The target is the lectin of the mushroom Boletus edulis, a carbohydrate-binding protein. The site considered here is a patch of loops and adjoining strands that includes its N-terminus, and the binder is an antibody Fv.

Target sequence: TYSITLRVFQRNPGRGFFSIVEKTVFHYANGGTWSEAKGTHTLTMGGSGTSGVLRFMSDKGELITVAVGVHNYKRWCDVVTGLKPEETALVINPQYYNNGPRAYTREKQLAEYNVTSVVGTRFEVKYTVVEGNNLEANVIFS

Starting design: VH: QITLKESGPTLVKPTQTLTLTCTVSGFSLTEYDVNWIRQPPGKALEWLGVINWYDDKGYNAAFMSRLTITKDNSKNQVVLTMNNMDPVDTATYYCARENNQHFLDKIDYWGQGTLVTVSS VL: DIQMTQSPSSLSASVGDRVTITCKASQDVHNNLAWYQQKPGKAPKLLIYDATSRYTGVPDRFSGSGYGTDFTFTISSLQPEDIATYFCQQKDSHPLTFGQGTKLEIK

Predicted complex (target, then binder):
């Protein structure tokens, strides 16, 4: 069983404030669920091979996804920016699997990732607890 | 009835490759994980690795360069392959089921174990 | 790797005695700790998981306590069939690691 707890910080949102508009879980045969408390979001997974995606939209319409999961018993993360409305978390989450266009990113098992969108918003996901069953990460918009 | 049984050679020579098969019954490899654990004579148990319900694999870094775990869900078999065996690898090798249901992780059923001796 | 240190390495006790075994983790394992019983020539048998929960069919004389790094396993009233080696094991992170064991003998 794994949990990944995300804390979301919007320091300088550049393009407005971001809200979660979609949550998904993929490869969850032994269960997978998102829960939330006081600005944190926890993905609980029955085991390695499960992941979840949060899709964020700003009040100015910018769409991005944050993906987190466990692959071969190591955490991974990703951020995808510049999304069109049809590029939902439900579409993106499976793309990390079955030789999909994002499978290589999951396989890297990154403990952090950052990117600046074409409109200048910076996104960072960084694990603060990088090993063990109870993982923690910060998601920072700036 | 849940069972796991280790089978394979009991004597290997140094540098040879060990292949052990864990045959399981009473549960599905698509729902439970299988761990490989060994116990050198008179010493503590050592975890070697795991293959899970989704075919994700975790390995002990100390063995990672020479260790492979695979499975065949339809044959109810999990296979351990360990290259370049050395006399220090002499141990009883166990496979053990891990139950992750309800987010409660337990290694709850063990095979009887098989003693593998590595000597010339 | 998380080191698991058990104390004592062996002990002798009489039937009816309270037996206490400790296990110390080199870093925080939360409640991700199990206790096993291993009789000579046999595979380990799960007694306690999640530090305090008895596995199905385990008598209530067996108990576990602790959180973080310091854990205790107790047999409240030792029975003749409890002669075995007892191990703790952490499941907080890979590699899974075991204590060196405590050999329990009956006087």
């Amino acid at each position: 069983t794994y949990s990944i707890t995300l804390r979301v910080f919007q320091r300088n949102p550049g393009r407005g404030f971001f809200s979660i508009v979609e949550k998904t879980v993929f490869h969850y045969a032994n269960g997978g669920t998102w829960s939330e408390a006081k600005g944190t979001h926890t993905l609980t997974m029955g085991g390695s091979g499960t992941s979840g995606v949060l899709r964020f939209m700003s009040d100015k319409g910018e769409l991005i996804t944050v993906a987190v999961g466990v692959h071969n018993y190591k955490r991974w993360c990703d951020v995808v920016t510049g999304l069109k409305p049809e590029e939902t978390a439900l579409v993106i989450n499976p793309q990390y699997y079955n030789n999909g266009p994002r499978a290589y990113t999951r396989e890297k098992q990154l403990a952090e990732y950052n990117v600046t969108s074409v409109v200048g918003t910076r996104f960072e996901v960084k694990y603060t607890v990088v090993e063990g069953n109870n993982l923690e990460a910060n998601v920072i918009f700036s | 009835q849940i069972t796991l049984k280790e089978s394979g050679p009991t004597l290997v020579k140094p540098t040879q490759t060990l292949t052990l098969t864990c045959t399981v019954s009473g549960f599905s490899l698509t729902e439970y994980d299988v761990n490989w654990i060994r116990q050198p004579p008179g010493k503590a148990l050592e975890w070697l690795g795991v293959i899970n319900w989704y075919d994700d694999k975790g390995y002990n870094a100390a063995f990672m360069s020479r260790l492979t775990i695979t499975k065949d869900n339809s044959k109810n078999q999990v296979v351990l392959t360990m290259n370049n065996m050395d006399p220090v690898d002499t141990a009883t090798y166990y496979c053990a089921r891990e139950n992750n249901q309800h987010f409660l992780d337990k290694i709850d059923y063990w095979g009887q174990g098989t003693l593998v001796t590595v000597s010339s | 790797d998380i080191q698991m240190t058990q104390s004592p390495s062996s002990l002798s006790a009489s039937v009816g005695d309270r037996v206490t075994i400790t296990c110390k983790a080199s870093q925080d394992v939360h409640n991700n700790l199990a206790w096993y019983q291993q009789k000579p020539g046999k595979a380990p048998k799960l007694l306690i998981y999640d530090a305090t929960s008895r596995y199905t069919g385990v008598p209530d004389r067996f108990s576990g306590s602790g959180y973080g790094t310091d854990f205790t396993f107790t047999i409240s009233s030792l029975q003749p069939e409890d002669i075995a080696t007892y191990f703790c094991q952490q499941k907080d992170s890979h590699p899974l690691t075991f204590g060196q064991g405590t050999k329990l003998e009956i006087k």

Binder residues carry the prefix HC (heavy chain) or LC (light chain) and are numbered sequentially along each chain; unprefixed residues belong to the target. All structures and changes in binding are computed, and none has been checked by experiment.

## Mutant 1: HC 103

The first substitution is HC phenylalanine 103 to leucine, in CDR-H3. The phenylalanine lies against Thr1, Gly31, Thr44, Met45 and Gly46, and its backbone hydrogen-bonds to Thr1. The change is predicted to destabilize the complex greatly. No reliable binding arrangement emerges, perhaps because leucine cannot cover this patch as a flat ring does.

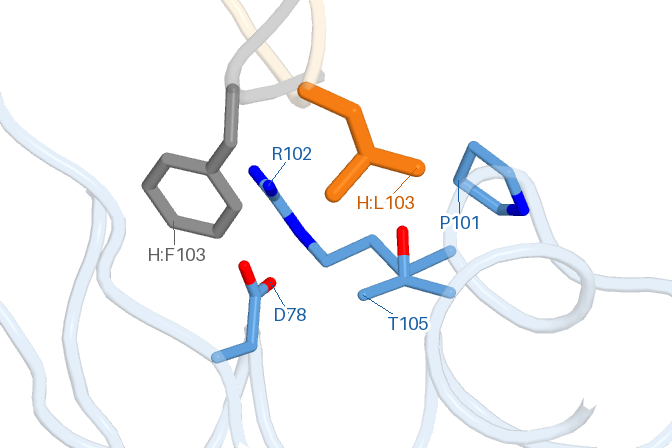
HC phenylalanine 103 to leucine (old side chain gray, new orange) is shown with the old binder overlaid on the new pose, near target Asp78, Pro101, Arg102 and Thr105 (blue). Throughout, dashed lines are the polar contacts of just the one model drawn; some don't hold up in repeat predictions, and the text doesn't count them.

## Mutant 2: HC 52 and 54

In CDR-H2, HC asparagine 52 to serine accompanies HC tyrosine 54 to histidine. The asparagine hydrogen-bonds to the Ser48 backbone and touches Tyr73, while the tyrosine meets His27, Gly49 and Tyr97. By the model, this mutant is far less likely to bind. HC His54 hydrogen-bonds to His27 but leaves Tyr97, and HC Ser52 only grazes its partners, suggesting that serine is too short. Either substitution could be responsible.

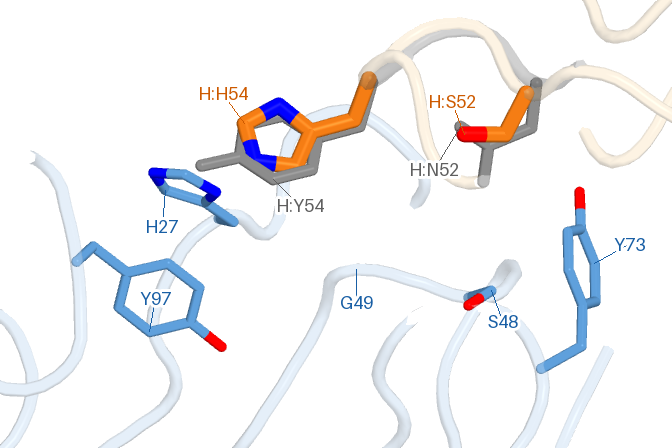
HC tyrosine 54 to histidine and HC asparagine 52 to serine appear with His27, Ser48, Gly49, Tyr73 and Tyr97.

## Mutant 3: HC 56 and LC 94

This mutant pairs HC aspartate 56 to serine with LC histidine 94 to tyrosine. The aspartate hydrogen-bonds to Ser48 and the backbones of Gly49 and Asn72; the histidine, in CDR-L3, rests against Tyr73. The pair is predicted to be very harmful. The antibody cannot be placed with confidence, possibly because the carboxylate's bonds are lost, although the bulkier tyrosine may contribute.

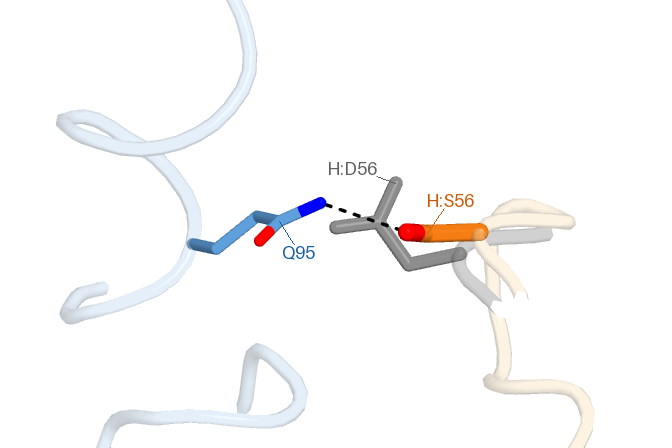
HC aspartate 56 to serine is drawn near Gln95, with the old binder overlaid on the new pose.

## Mutant 4: LC 53 and 93

The substitutions are LC serine 53 to asparagine and LC serine 93 to lysine. The former serine, in CDR-L2, has no lasting target contact, and the latter just brushes Gly132. Together they are predicted to stabilize the complex, and this mutant replaces the start as the current lead. LC Lys93 lies along Glu131 and Gly132, while LC Asn53 still lacks a steady partner. Lysine's reach and its charge near a glutamate offer a plausible, though unisolated, explanation.

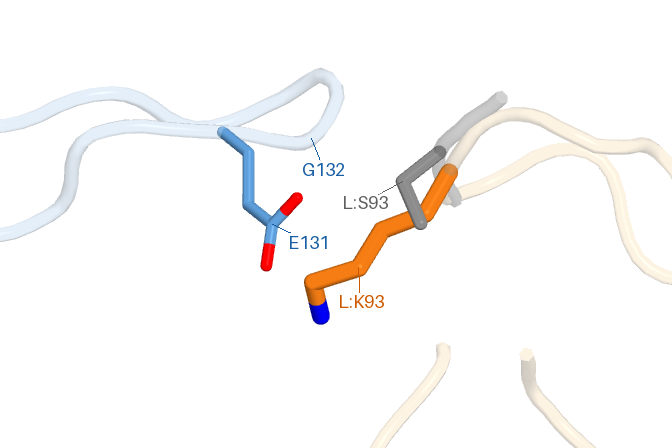
LC serine 93 to lysine is shown beside Glu131 and Gly132.

## Mutant 5: HC 54 and LC 93

HC tyrosine 54 to aspartate removes the ring touching His27, Gly49 and Tyr97, and LC lysine 93 to tyrosine replaces the side chain against Glu131 and Gly132. The combination is predicted to be harmless but no better, and is not kept. HC Asp54 hydrogen-bonds to His27, LC Tyr93 retains both of lysine's partners, and LC Asp92 gains bonds to Asn133 and Asn134. New polar contacts may offset the lost ring packing.

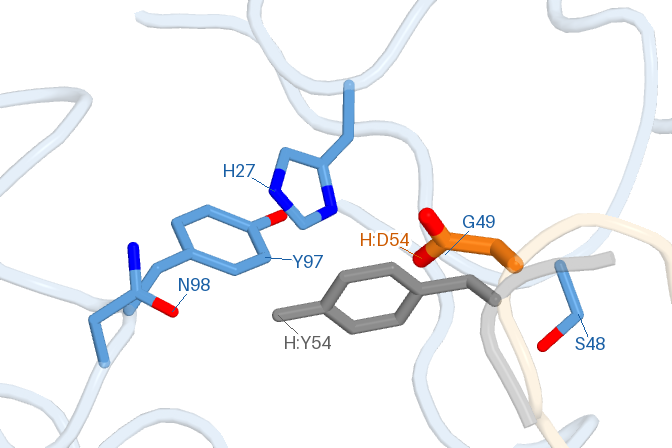
HC tyrosine 54 to aspartate appears among His27, Ser48, Gly49, Tyr97 and Asn98.

## Mutant 6: HC 103, LC 30 and 92

Here HC phenylalanine 103 to leucine joins LC histidine 30 to asparagine and LC aspartate 92 to asparagine. In the current lead, the phenylalanine covers Thr1, Gly31 to Thr33 and Thr44 to Gly46. The histidine, in CDR-L1, touches and hydrogen-bonds to Asn134, and the aspartate pairs backbone to backbone with Asn133. The model finds this mutant less likely to bind. Both LC hydrogen bonds survive, but the histidine's packing disappears and HC Leu103 reaches only Thr1, Gly31 and Thr44. Reduced coverage is a likely cause.

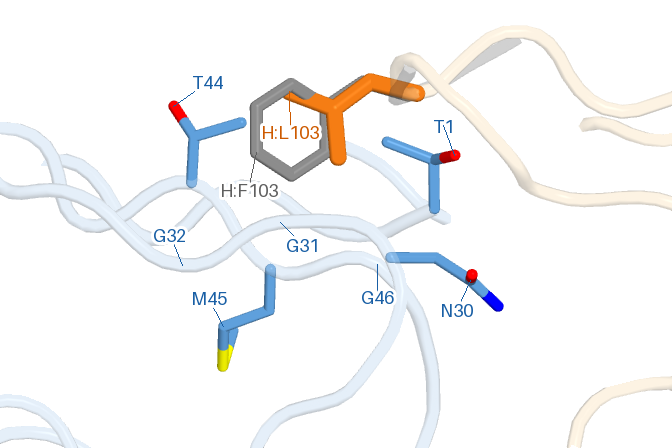
HC phenylalanine 103 to leucine is shown with Thr1, Asn30 to Gly32 and Thr44 to Gly46.

## Mutant 7: HC 103 and LC 93

HC phenylalanine 103 to threonine and LC lysine 93 to asparagine shorten the residues facing the Thr1 patch and Glu131, respectively. A large destabilization is predicted. No dependable complex is modelled, which fits a need for the ring, although the lysine's loss may also matter.

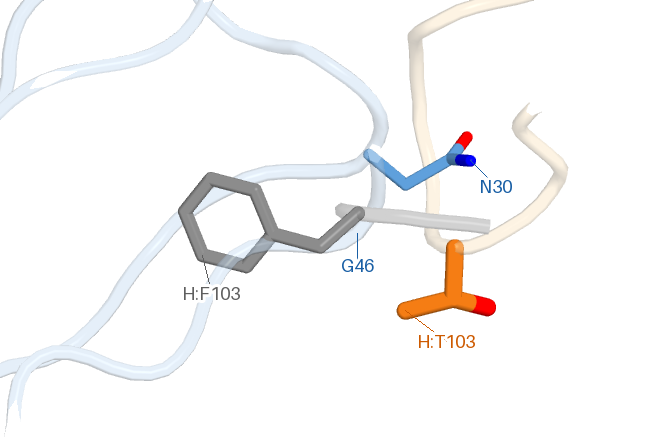
HC phenylalanine 103 to threonine is drawn near Asn30 and Gly46, with the old binder overlaid on the new pose.

## Mutant 8: HC 50, 55 and 57

CDR-H2 receives HC valine 50 to phenylalanine, HC aspartate 55 to leucine and HC lysine 57 to asparagine. The valine contacts Tyr73, the aspartate skims Asn72, and the lysine's backbone hydrogen-bonds to Asn72. The set is predicted to be severely harmful. Its binding geometry is uncertain, so crowding of Tyr73 by the new ring is only a conjecture.

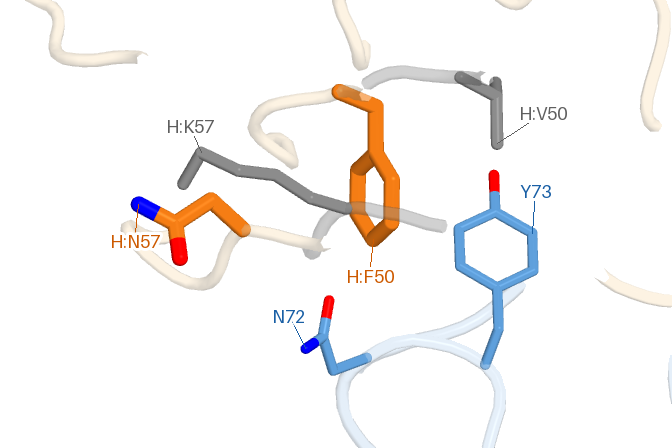
HC valine 50 to phenylalanine and HC lysine 57 to asparagine appear with Asn72 and Tyr73.

## Mutant 9: LC 91

LC lysine 91 to leucine alters a residue that hydrogen-bonds to Asn133 through its backbone. Predicted binding is essentially unchanged, and the current lead stands. Leucine keeps that bond, presumably because it does not depend on the side chain.

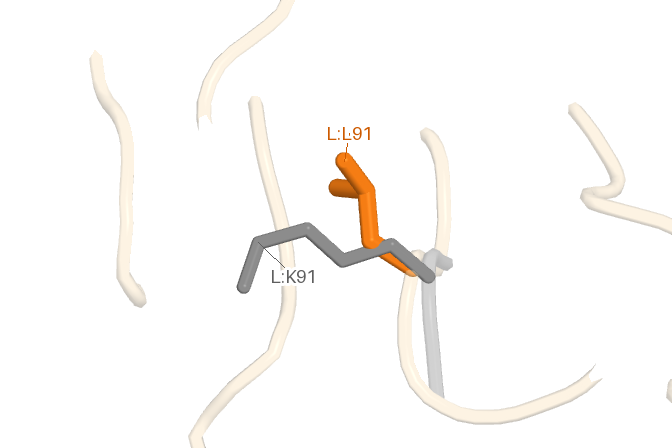
LC lysine 91 to leucine is shown with no target residue near enough to draw.

## Mutant 10: LC 30

LC histidine 30 to asparagine, now alone, replaces the ring that touches and hydrogen-bonds to Asn134. Binding becomes far less likely, by the model. The asparagine scarcely reaches Asn134, and HC Glu31 loses its backbone bond to Asn30, so the histidine may help seat the whole Fv. The contacts do not explain why mutant 6, which includes this substitution, suffers less.

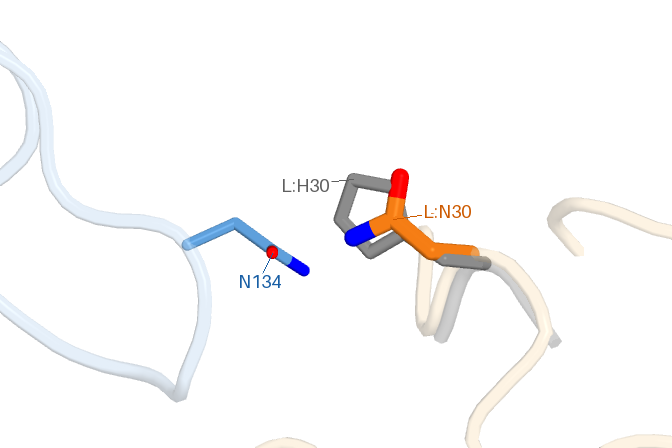
LC histidine 30 to asparagine is drawn beside Asn134.

## Mutant 11: HC 100

HC asparagine 100 to threonine changes a CDR-H3 residue resting against Asn30. It is predicted to destabilize the complex. The threonine hydrogen-bonds to the Gly46 backbone instead, while CDR-H2 gains a bond to Gly49 but loses packing with Ala29, His71 and Tyr97. The new bonds apparently do not repay the lost packing.

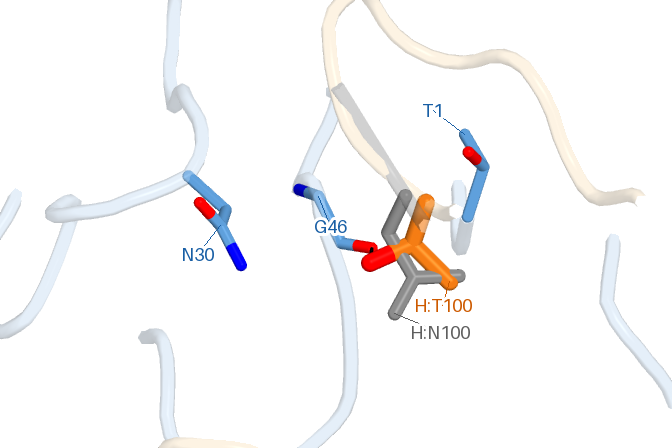
HC asparagine 100 to threonine appears with Thr1, Asn30 and Gly46.

## Mutant 12: HC 54 and 101, LC 93

HC tyrosine 54 to aspartate and LC lysine 93 to tyrosine return, facing His27 and Glu131 respectively, together with HC glutamine 101 to leucine. The glutamine makes only glancing contact with Asn30. The trio is predicted to be slightly helpful and becomes the current lead. HC Asp54 bonds to His27 and touches Gly49, and LC Tyr93 lies against Glu131 and Gly132. Only HC Leu101 distinguishes this from mutant 5, yet it too hardly touches Asn30, so its small benefit is probably indirect.

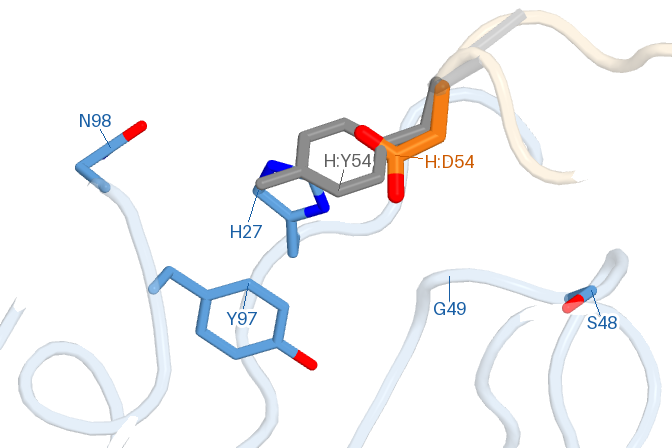
HC tyrosine 54 to aspartate is shown with His27, Ser48, Gly49, Tyr97 and Asn98.

## Mutant 13: HC 33

In CDR-H1, HC aspartate 33 to glutamate lengthens a side chain that only just reaches Tyr73. A slight stabilization is predicted, and the substitution is carried forward. HC Glu33 both hydrogen-bonds to Tyr73 and lies against it, probably because the extra methylene brings the carboxylate within range of the hydroxyl.

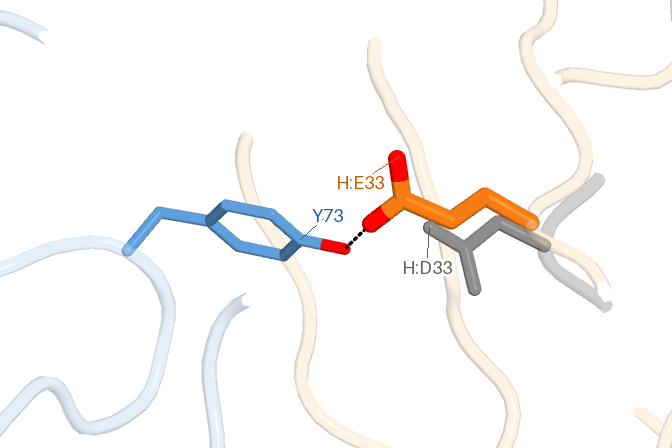
HC aspartate 33 to glutamate is drawn beside Tyr73.

## Mutant 14: HC 54 and LC 92

HC aspartate 54 to phenylalanine and LC aspartate 92 to tyrosine replace carboxylates that hydrogen-bond to His27 and Asn134, respectively. The pair is predicted to be harmful. HC Phe54 covers His27, Tyr28, Ala29 and Gly49, and LC Tyr92 spans Gly132 to Asn134, but both side-chain bonds vanish, as does the packing of LC His30 against Asn134. Since earlier leads accommodate a ring at HC 54, the LC change may matter more, though neither is isolated.

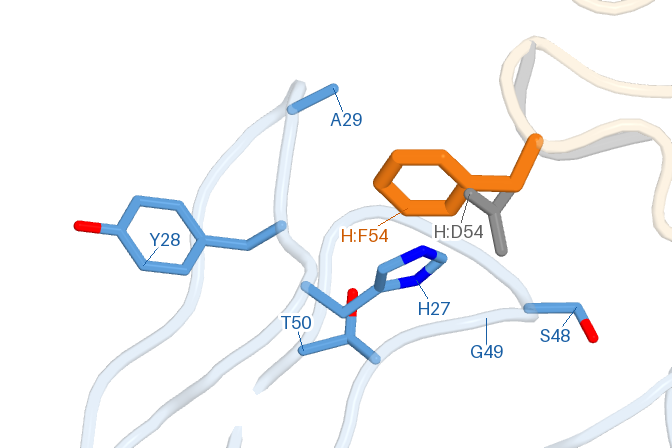
HC aspartate 54 to phenylalanine appears with His27 to Ala29 and Ser48 to Thr50.

## The preferred design and its interface

The best design overall is mutant 13, which by the model is far more likely to bind than the start. It carries HC Glu33, HC Asp54, HC Leu101, LC Asn53 and LC Tyr93.

Final design: VH: QITLKESGPTLVKPTQTLTLTCTVSGFSLTEYEVNWIRQPPGKALEWLGVINWDDDKGYNAAFMSRLTITKDNSKNQVVLTMNNMDPVDTATYYCARENNLHFLDKIDYWGQGTLVTVSS VL: DIQMTQSPSSLSASVGDRVTITCKASQDVHNNLAWYQQKPGKAPKLLIYDATNRYTGVPDRFSGSGYGTDFTFTISSLQPEDIATYFCQQKDYHPLTFGQGTKLEIK

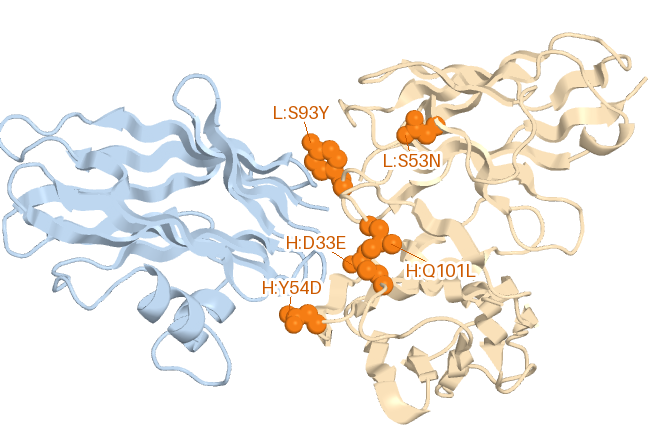
The final complex shows the target in pale blue and the binder in pale orange, with side chains that differ from the start as orange spheres.

The predictions most clearly favor an aromatic ring at HC 103, over Thr1, Gly31 and Thr44 to Gly46, and histidine at LC 30, against Asn134. They also favor asparagine at HC 100 and, slightly, a glutamate at HC 33 long enough to reach Tyr73.

Evidence from combined substitutions supports keeping HC Asn52 and HC Asp56 as hydrogen-bonding partners around Ser48, with HC Val50 and LC His94 against Tyr73. LC 93 appears to suit a large side chain, lysine or tyrosine, while HC 54 accommodates tyrosine or aspartate. The predictions disfavor shrinking HC 103 or LC 30 and, less certainly, adding bulk beside Tyr73 or Asn134 at HC 50, LC 94 or LC 92.